# Shaping a nanobody against an N-acetyltransferase domain

A tryptophan on a helix, offering a broad ring for packing and a nitrogen for hydrogen bonding, marks the binding site on this target, an N-acetyltransferase domain-containing protein. All structures and binding effects here are computed predictions, not experimental findings.

Target sequence: MMAPVQHWHNGEYVVTTDKSQMDIGAIHRYLTRSSWAAGIDYATVARSIENSLNFGLFHQQQQIGFARFITDYATFAYLCDVYVLEECQGKGLGGWLIECCQSHPVVNTLRRLLLFTSTAPWLYQKFGYQPVNKPDYAWTITRPDIYQANRDVQT

Starting nanobody: QVQLVESGGGMVQPGGSLRLSCAASGFTVSEYRMSWVRRAPGKGPEWVSTILRSGDAKNYADSVKGRFTISRDNAKNTLYLQMNSLKPEDTALYYCAAFDYQSGKNHWGQGTQVTVSS

Structure prediction before any mutation:
Amino acid sequence: MMAPVQHWHNGEYVVTTDKSQMDIGAIHRYLTRSSWAAGIDYATVARSIENSLNFGLFHQQQQIGFARFITDYATFAYLCDVYVLEECQGKGLGGWLIECCQSHPVVNTLRRLLLFTSTAPWLYQKFGYQPVNKPDYAWTITRPDIYQANRDVQT
Amino acid sequence: QVQLVESGGGMVQPGGSLRLSCAASGFTVSEYRMSWVRRAPGKGPEWVSTILRSGDAKNYADSVKGRFTISRDNAKNTLYLQMNSLKPEDTALYYCAAFDYQSGKNHWGQGTQVTVSS
């Protein structure tokens, strides 16, 4: 851990990086039904949280949102698994959650921040993110069915 | 030209109050993450409080929670720090800072001195 636990307050809402406060069950219930992580199991979510910088968004003691940096705390961070529960949307909480992420002390020490978004590029541009406009610069292997039942049967 | 000018410092007895102001010119305070940072004699800088662009979200160092309140007045383009129940350990030079997410750099004021002593 390269930085102390962070907390941000906005009225009755709190964002915290305290790993011990993360409601892994709530996070799993959301992610396993998301379009990008459909079928992810609890153990995989728990391992990802253990190995990442996590941002939990709470209303009173209930977790209503989440974001996660995969990072070495030194050179690079990948922002992923960002959500606010549907019943809590429309209050500016998603933008605030991202601002908390970008306000973490480690972020300004990293040479590269990365994310993928199809739905909110305008939001991330407000924090200095730019699209990657270099042909053949970014390379990926995508496995959209990785969490489907029976997919790990070895032959 | 971006400029931040702090004011409102002075000498006060323990238990007293002061309100610091940070007047901005050349930019709009609502477009920046704004912070107060203090430097006590012989010590390095200590973060005091931050107000985010989003939703008046505020954060405080543990040493000042419940005693200090950060706020801004967008019409006056001014950041404030209300300091109540002041203690001798609050004695410091207080700076305001405006952080630009795009460049990753702070703009700093010159500071205003707060001295808390009997």
């Amino acid at each position: 851990m390269m930085a102390p636990v962070q907390h941000w307050h906005n009225g009755e809402y709190v964002v915290t990086t305290d790993k011990s406060q993360m409601d892994i069950g709530a996070i799993h219930r959301y992610l396993t039904r998301s379009s990008w992580a459909a079928g992810i199991d609890y153990a995989t979510v728990a391992r990802s949280i253990e190995n990442s910088l996590n941002f939990g968004l709470f209303h009173q003691q209930q977790q209503i949102g989440f974001a996660r940096f995969i990072t070495d705390y030194a050179t690079f961070a990948y922002l992923c698994d960002v959500y606010v529960l549907e019943e809590c949307q429309g209050k500016g909480l998603g933008g605030w959650l991202i601002e908390c992420c970008q306000s973490h002390p480690v972020v300004n020490t990293l040479r590269r921040l990365l994310l993928f978004t199809s739905t909110a590029p305008w939001l991330y541009q407000k924090f200095g993110y730019q699209p990657v406009n270099k042909p053949d610069y970014a390379w990926t292997i995508t496995r959209p069915d990785i969490y489907q039942a029976n997919r790990d049967v070895q032959t | 030209q971006v400029q931040l000018v702090e004011s409102g410092g002075g000498m006060v007895q323990p238990g007293g109050s002061l309100r610091l102001s940070c007047a901005a010119s050349g930019f709009t305070v609502s477009e920046y993450r704004m912070s107060w940072v203090r430097r006590a004699p012989g010590k390095g800088p200590e973060w005091v409080s931050t107000i985010l662009r989003s939703g008046d979200a505020k954060n405080y160092a543990d040493s000042v929670k419940g005693r200090f309140t950060i706020s801004r007045d967008n019409a006056k383009n001014t950041l404030y720090l209300q300091m109540n129940s002041l203690k001798p350990e609050d004695t410091a030079l207080y700076y305001c800072a405006a952080f630009d997410y795009q460049s990753g750099k702070n703009h700093w004021g010159q500071g205003t001195q707060v001295t808390v002593s009997s």

Numbering runs sequentially along each chain, without an antibody scheme. Initially, the binder's CDR2 loop meets that tryptophan, Trp96, along with target Trp8 and Glu99, while CDR1 and CDR3 reach nearby helical residues. Each trial modifies the incumbent, the best design so far.

## Trial 1: R33E and N59S

On this prediction, R33E with N59S would make binding weaker, so neither is kept. In the incumbent, CDR1's Arg33 hydrogen-bonds to target Ser103, and CDR2's Asn59 to the target's His7 backbone. The variant cannot be placed reliably, leaving repulsion near target Glu99 only a possible explanation.

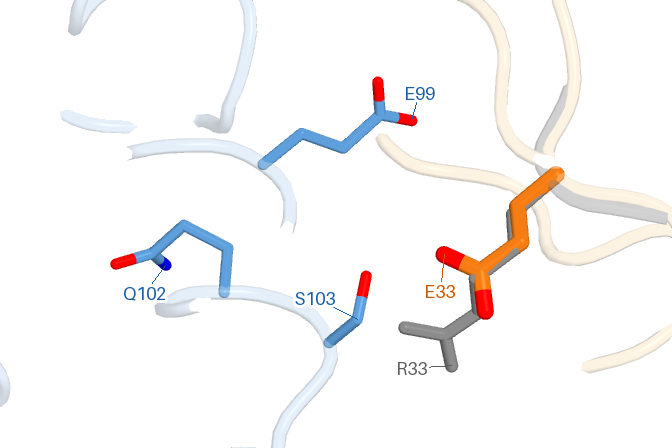
R33E laid onto the earlier pose, with the old side chain gray, the new one orange, and target Glu99, Gln102 and Ser103 blue. Throughout, dashed lines are the polar contacts of just the one model drawn; some don't hold up in repeat predictions, and the text doesn't count them.

## Trial 2: A57S

Once A57S is introduced, the predicted interaction strengthens. Alanine at this CDR2 position simply rests against target Trp96. Serine keeps that packing and adds hydrogen bonds to Trp96 and the target's His9 backbone, apparently outweighing the loss of binder Arg53's salt bridge to target Glu99. The substitution is carried forward.

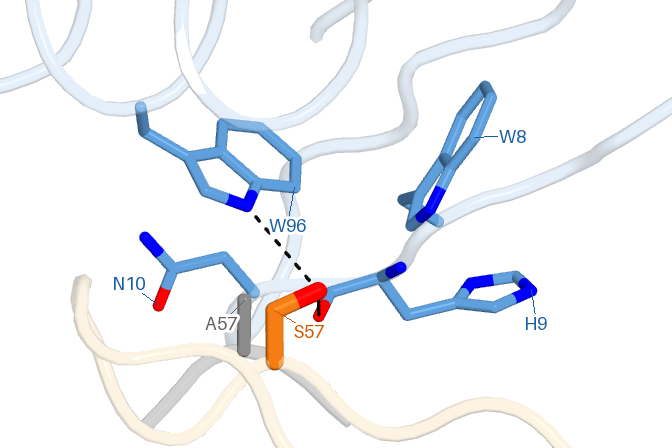
A57S beside target Trp8, His9, Asn10 and Trp96.

## Trial 3: L52H and N59S

Relative to the incumbent, L52H with N59S is predicted to bind far worse and is discarded. CDR2's Leu52 lies against target Trp8 and Glu99, where a polar ring may fit poorly. However, Asn59 also changes, and no dependable structure emerges to separate the effects.

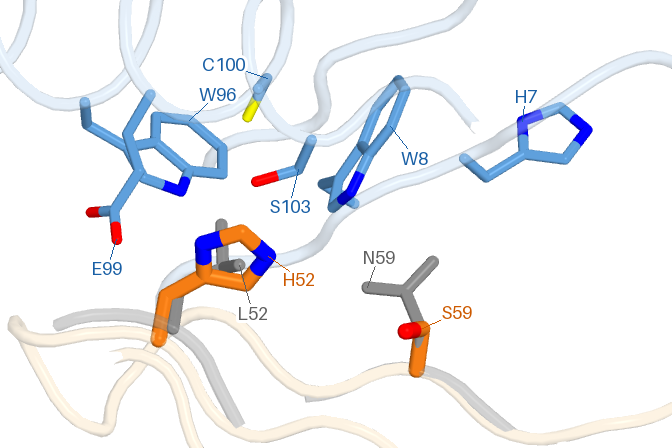
L52H and N59S overlaid on the earlier pose, near target His7, Trp8 and Glu99.

## Trial 4: L52Q and Q102N

With L52Q and Q102N, the binder is expected to bind much less tightly, and the incumbent stands. Leu52 again becomes polar, while shortening the binder's Gln102 in CDR3 could break its hydrogen bond to the target's Gln125 backbone. Both explanations are tentative because the variant's placement is uncertain.

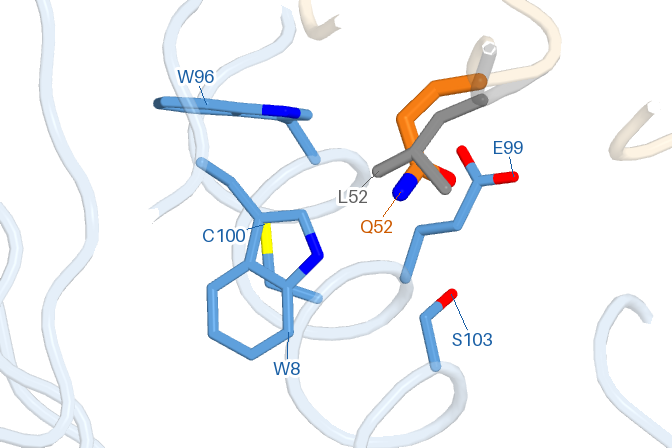
L52Q overlaid on the earlier pose, near target Trp8, Glu99 and Cys100.

## Trial 5: G55F and G104R

Predicted affinity after G55F and G104R is improved, and both are retained. Neither glycine makes much contact. Now CDR2's Phe55 spreads over target Asn10, Gly92, Leu93 and Trp96, and CDR3's Arg104 hydrogen-bonds to target Asn108. Either gain could compensate for binder Asn59 releasing target His7.

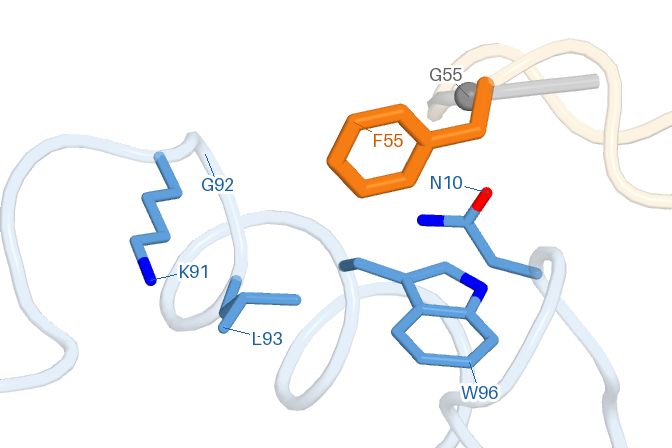
G55F beside target Asn10, Gly92, Leu93 and Trp96.

## Trial 6: R33M and S54I

If R33M and S54I are introduced, binding is predicted to stay about the same, so neither is adopted. Binder Met33 still touches target Ser103 but lacks arginine's hydrogen bonds. In CDR2, Ile54 trades serine's side-chain bond to target Glu99 for packing against Gly95 and Glu99. Gains and losses may cancel.

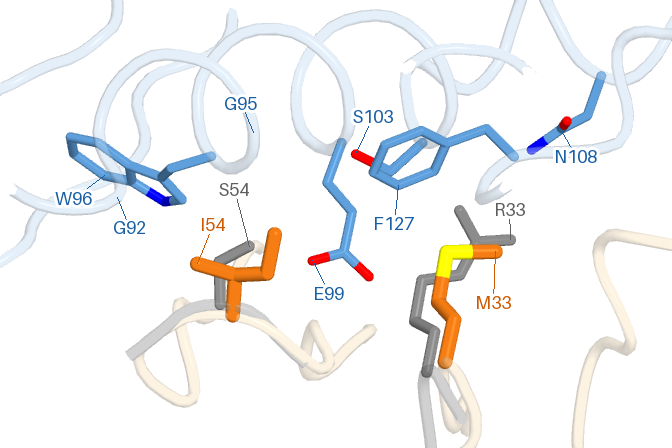
S54I and R33M with target Gly95, Trp96, Glu99 and Ser103.

## Trial 7: L52Q, R53I, S57H and R104I

On this prediction, L52Q, R53I, S57H and R104I together would make binding much weaker. They replace binder residues that pack against target Trp8, Trp96 and Glu99 and hydrogen-bond to His9 and Asn108. With so many changes and no trustworthy geometry, the cause is unresolved. All are dropped.

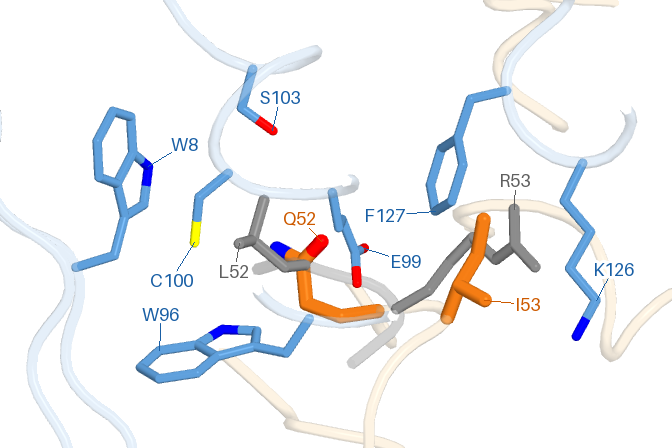
R53I and L52Q with target Trp8, Glu99 and Phe127.

## Trial 8: R53K and S54K

Once R53K and S54K are introduced, the modelled binding strength persists essentially unaltered, and the incumbent stays. Both lysines keep their backbone hydrogen bonds to target Glu99, although Arg53's packing and Ser54's side-chain bond there disappear. This stretch of CDR2 may tolerate change because its main chain supplies the grip.

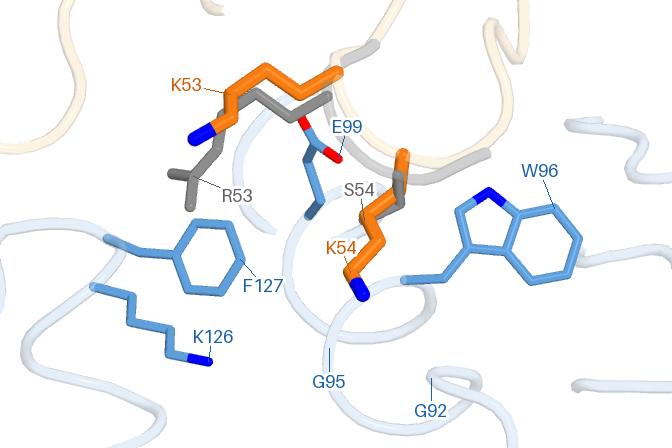
S54K and R53K near target Trp96, Glu99 and Lys126.

## Trial 9: R53M and S54I

Relative to the incumbent, R53M with S54I is predicted to bind better, and both are carried forward. Binder Met53 adds contact with target Phe127, while Ile54 covers target Gly95, Trp96 and Glu99. The backbone bonds survive, so added nonpolar packing plausibly helps. Unlike in trial 6, binder Arg33 remains.

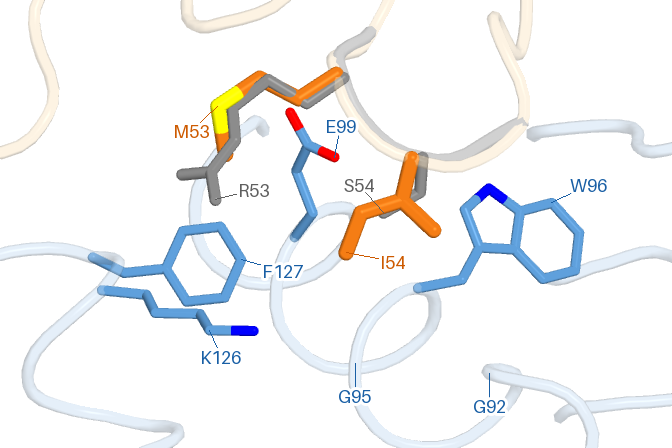
S54I and R53M with target Gly95, Trp96, Glu99 and Phe127.

## Trial 10: F99Y

With F99Y, the binder is expected to bind less tightly, so CDR3 keeps Phe99. That ring rests on target Asn108, whereas tyrosine hardly reaches it. Binder Arg104 also loses its hydrogen bonds to target Asn108 and Phe127, suggesting that the added hydroxyl unsettles the loop.

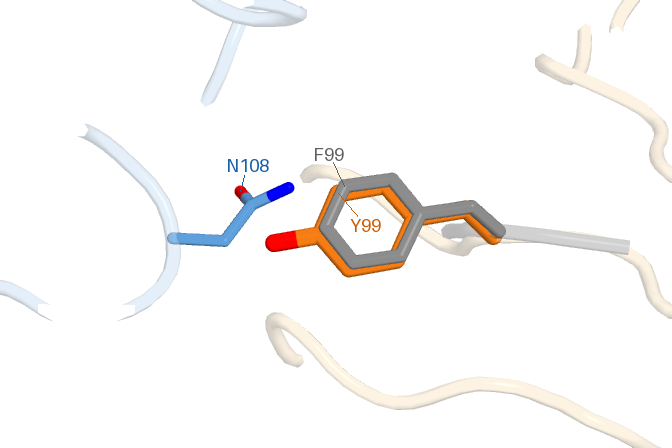
F99Y beside target Asn108.

## Trial 11: R33V and Y101F

Computed affinity after R33V and Y101F is reduced, and both are rejected. The binder's short Val33 forfeits arginine's hydrogen bonds to target Gln102 and Ser103. CDR3's Phe101 still meets target Phe127 but lacks tyrosine's hydroxyl for bonding to Glu99 and Ser103. Either loss could be responsible.

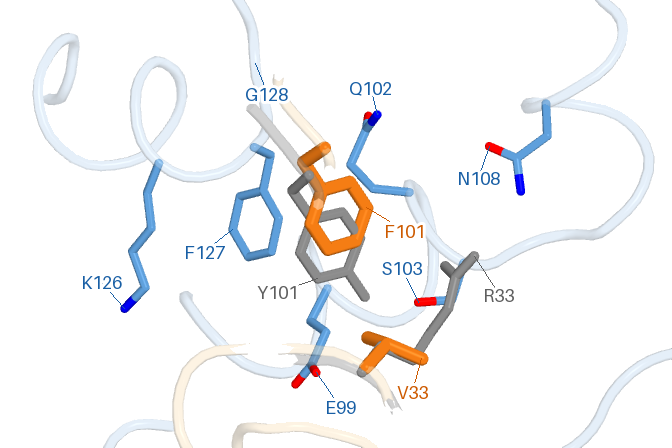
Y101F and R33V with target Glu99, Gln102, Ser103 and Phe127.

## Trial 12: M53R and S57A

If M53R and S57A are introduced, binding is predicted to weaken, so the incumbent remains. Binder Arg53 regains its salt bridge to target Glu99, but Ala57 gives up the hydrogen bonds to target His9 and Trp96. Trial 2, which isolates position 57, points to the missing serine as the likelier cause.

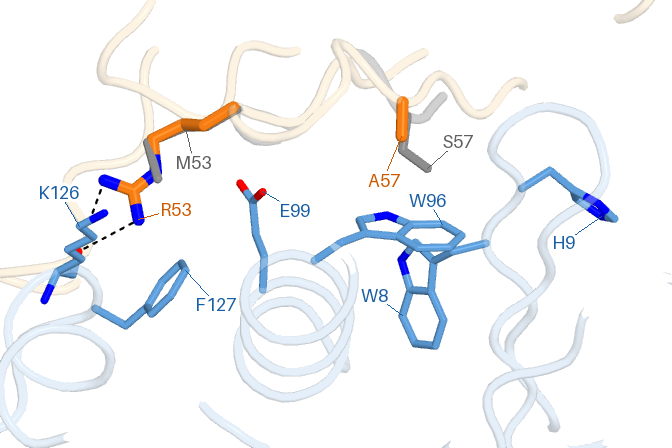
M53R and S57A with target His9, Trp96, Glu99 and Lys126.

## Trial 13: S57M and R104G

On this prediction, S57M with R104G would make binding far weaker, and neither is retained. Methionine is bulkier than binder Ser57 and has no hydroxyl, while glycine cannot reproduce Arg104's reach to target Asn108 and Phe127. Crowding and lost bonds are plausible, though no reliable pose supports either.

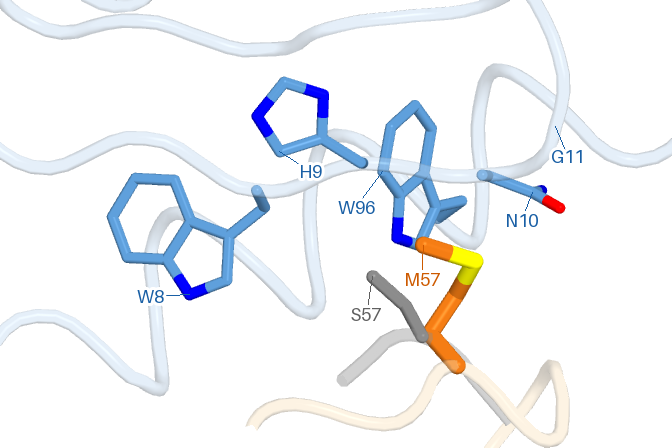
S57M near target Trp8, His9 and Trp96.

## Trial 14: I54Y and N59Y

Once I54Y and N59Y are introduced, the computed interaction weakens, and the pair is set aside. Binder Tyr54 extends to target Leu123 and Phe127, and Tyr59 exchanges target His7 for Trp8 and Trp96. However, binder Ser57 loses its bond to target His9, and Arg33 loses contacts with target Gln102 and Ser103. The larger rings may gain surface by displacing other interactions.

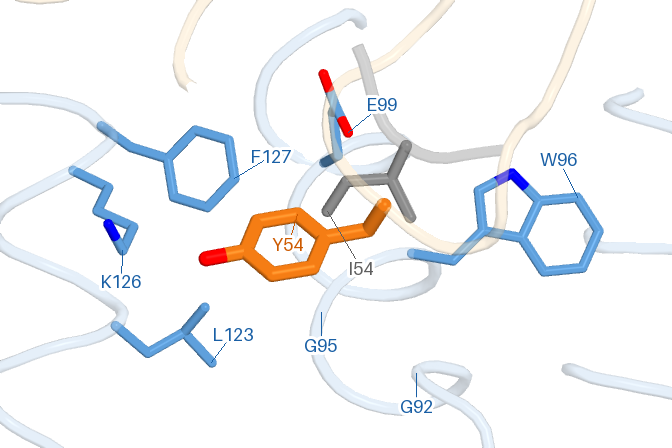
I54Y among target Trp96, Glu99, Leu123 and Phe127.

## Trial 15: I54S and F55G

Relative to the incumbent, I54S with F55G is expected to bind worse, so the larger residues stay. Binder Ser54 recovers its side-chain bond to target Glu99 but packs less, and Gly55 merely grazes target Asn10. Uncovering the helix around target Trp96 probably costs more than that bond repays.

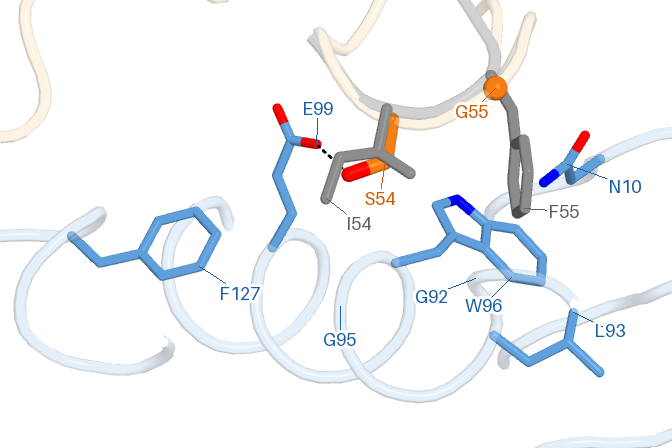
I54S and F55G with target Asn10, Gly92, Trp96 and Glu99.

## Trial 16: L52I and F55L

With L52I and F55L, the binder is expected to bind much less tightly, and both are discarded. The side chains facing target Trp8 and Trp96 remain hydrophobic, but one branches differently and the other loses its ring. Shape therefore seems to matter, although the bound arrangement is too uncertain to show how.

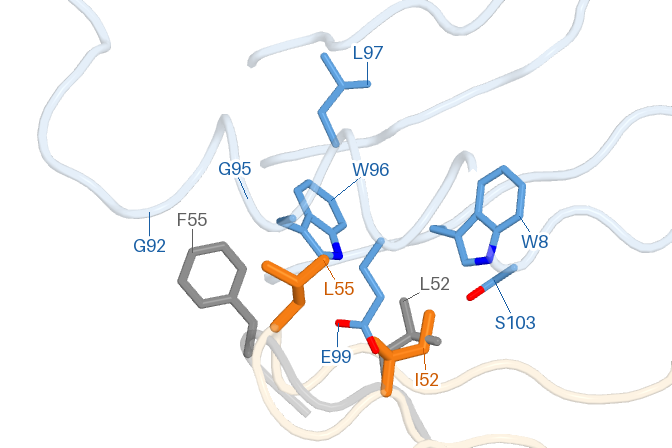
F55L and L52I overlaid on the earlier pose, near target Trp8, Trp96 and Glu99.

## Trial 17: Y32F, M53R, D56G and K58T

Predicted affinity after Y32F, M53R, D56G and K58T is improved, and all are kept. Binder Arg53 trades methionine's packing for a salt bridge to target Glu99. Positions 32 in CDR1 and 56 and 58 in CDR2 make little or no contact before or after. Elsewhere, binder Trp47 gains packing against target Pro105 and Leu52 against Cys100, while binder Phe99 leaves target Asn108. These mixed changes do not single out a cause.

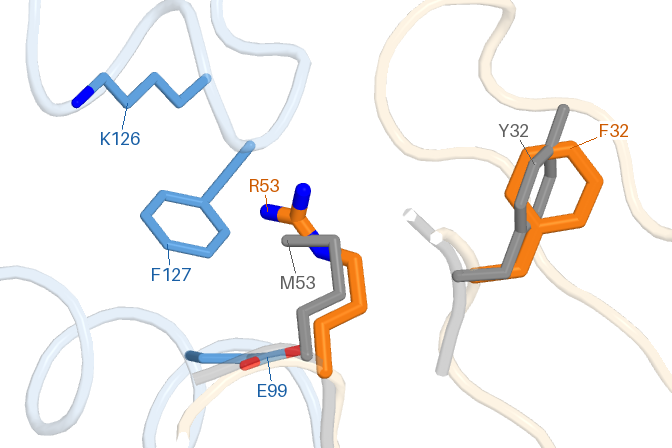
M53R and Y32F with target Glu99, Lys126 and Phe127.

## What this target wants

The best design overall carries Y32F, S54I, G55F, D56G, A57S, K58T and G104R. Its interface is modelled with confidence, and it is predicted to bind far better than the starting nanobody.

Final sequence: QVQLVESGGGMVQPGGSLRLSCAASGFTVSEFRMSWVRRAPGKGPEWVSTILRIFGSTNYADSVKGRFTISRDNAKNTLYLQMNSLKPEDTALYYCAAFDYQSRKNHWGQGTQVTVSS

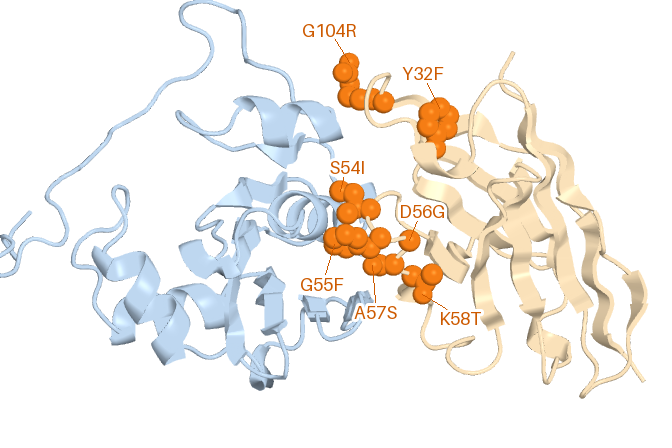
The final complex, with the target pale blue, the binder pale orange and side chains that differ from the start as orange spheres.

The predictions favor a CDR2 fitted closely around target Trp8, Trp96 and Glu99. On the binder, this means leucine at 52, isoleucine at 54 and phenylalanine at 55 for packing, with backbone bonds from 53 and 54 to target Glu99. Position 53 accepts arginine or methionine. The small, polar Ser57, bonding to target His9 and Trp96, is the only gain tested alone.

Around this core, the favored binder keeps hydrogen-bonding side chains at Arg33, Tyr101, Gln102 and Arg104, and phenylalanine over tyrosine at 99. The predictions disfavor variants that replace Leu52, enlarge Ser57, shrink Phe55, make position 33 acidic or put tyrosines at both 54 and 59, although each of these warnings rests on substitutions made in combination.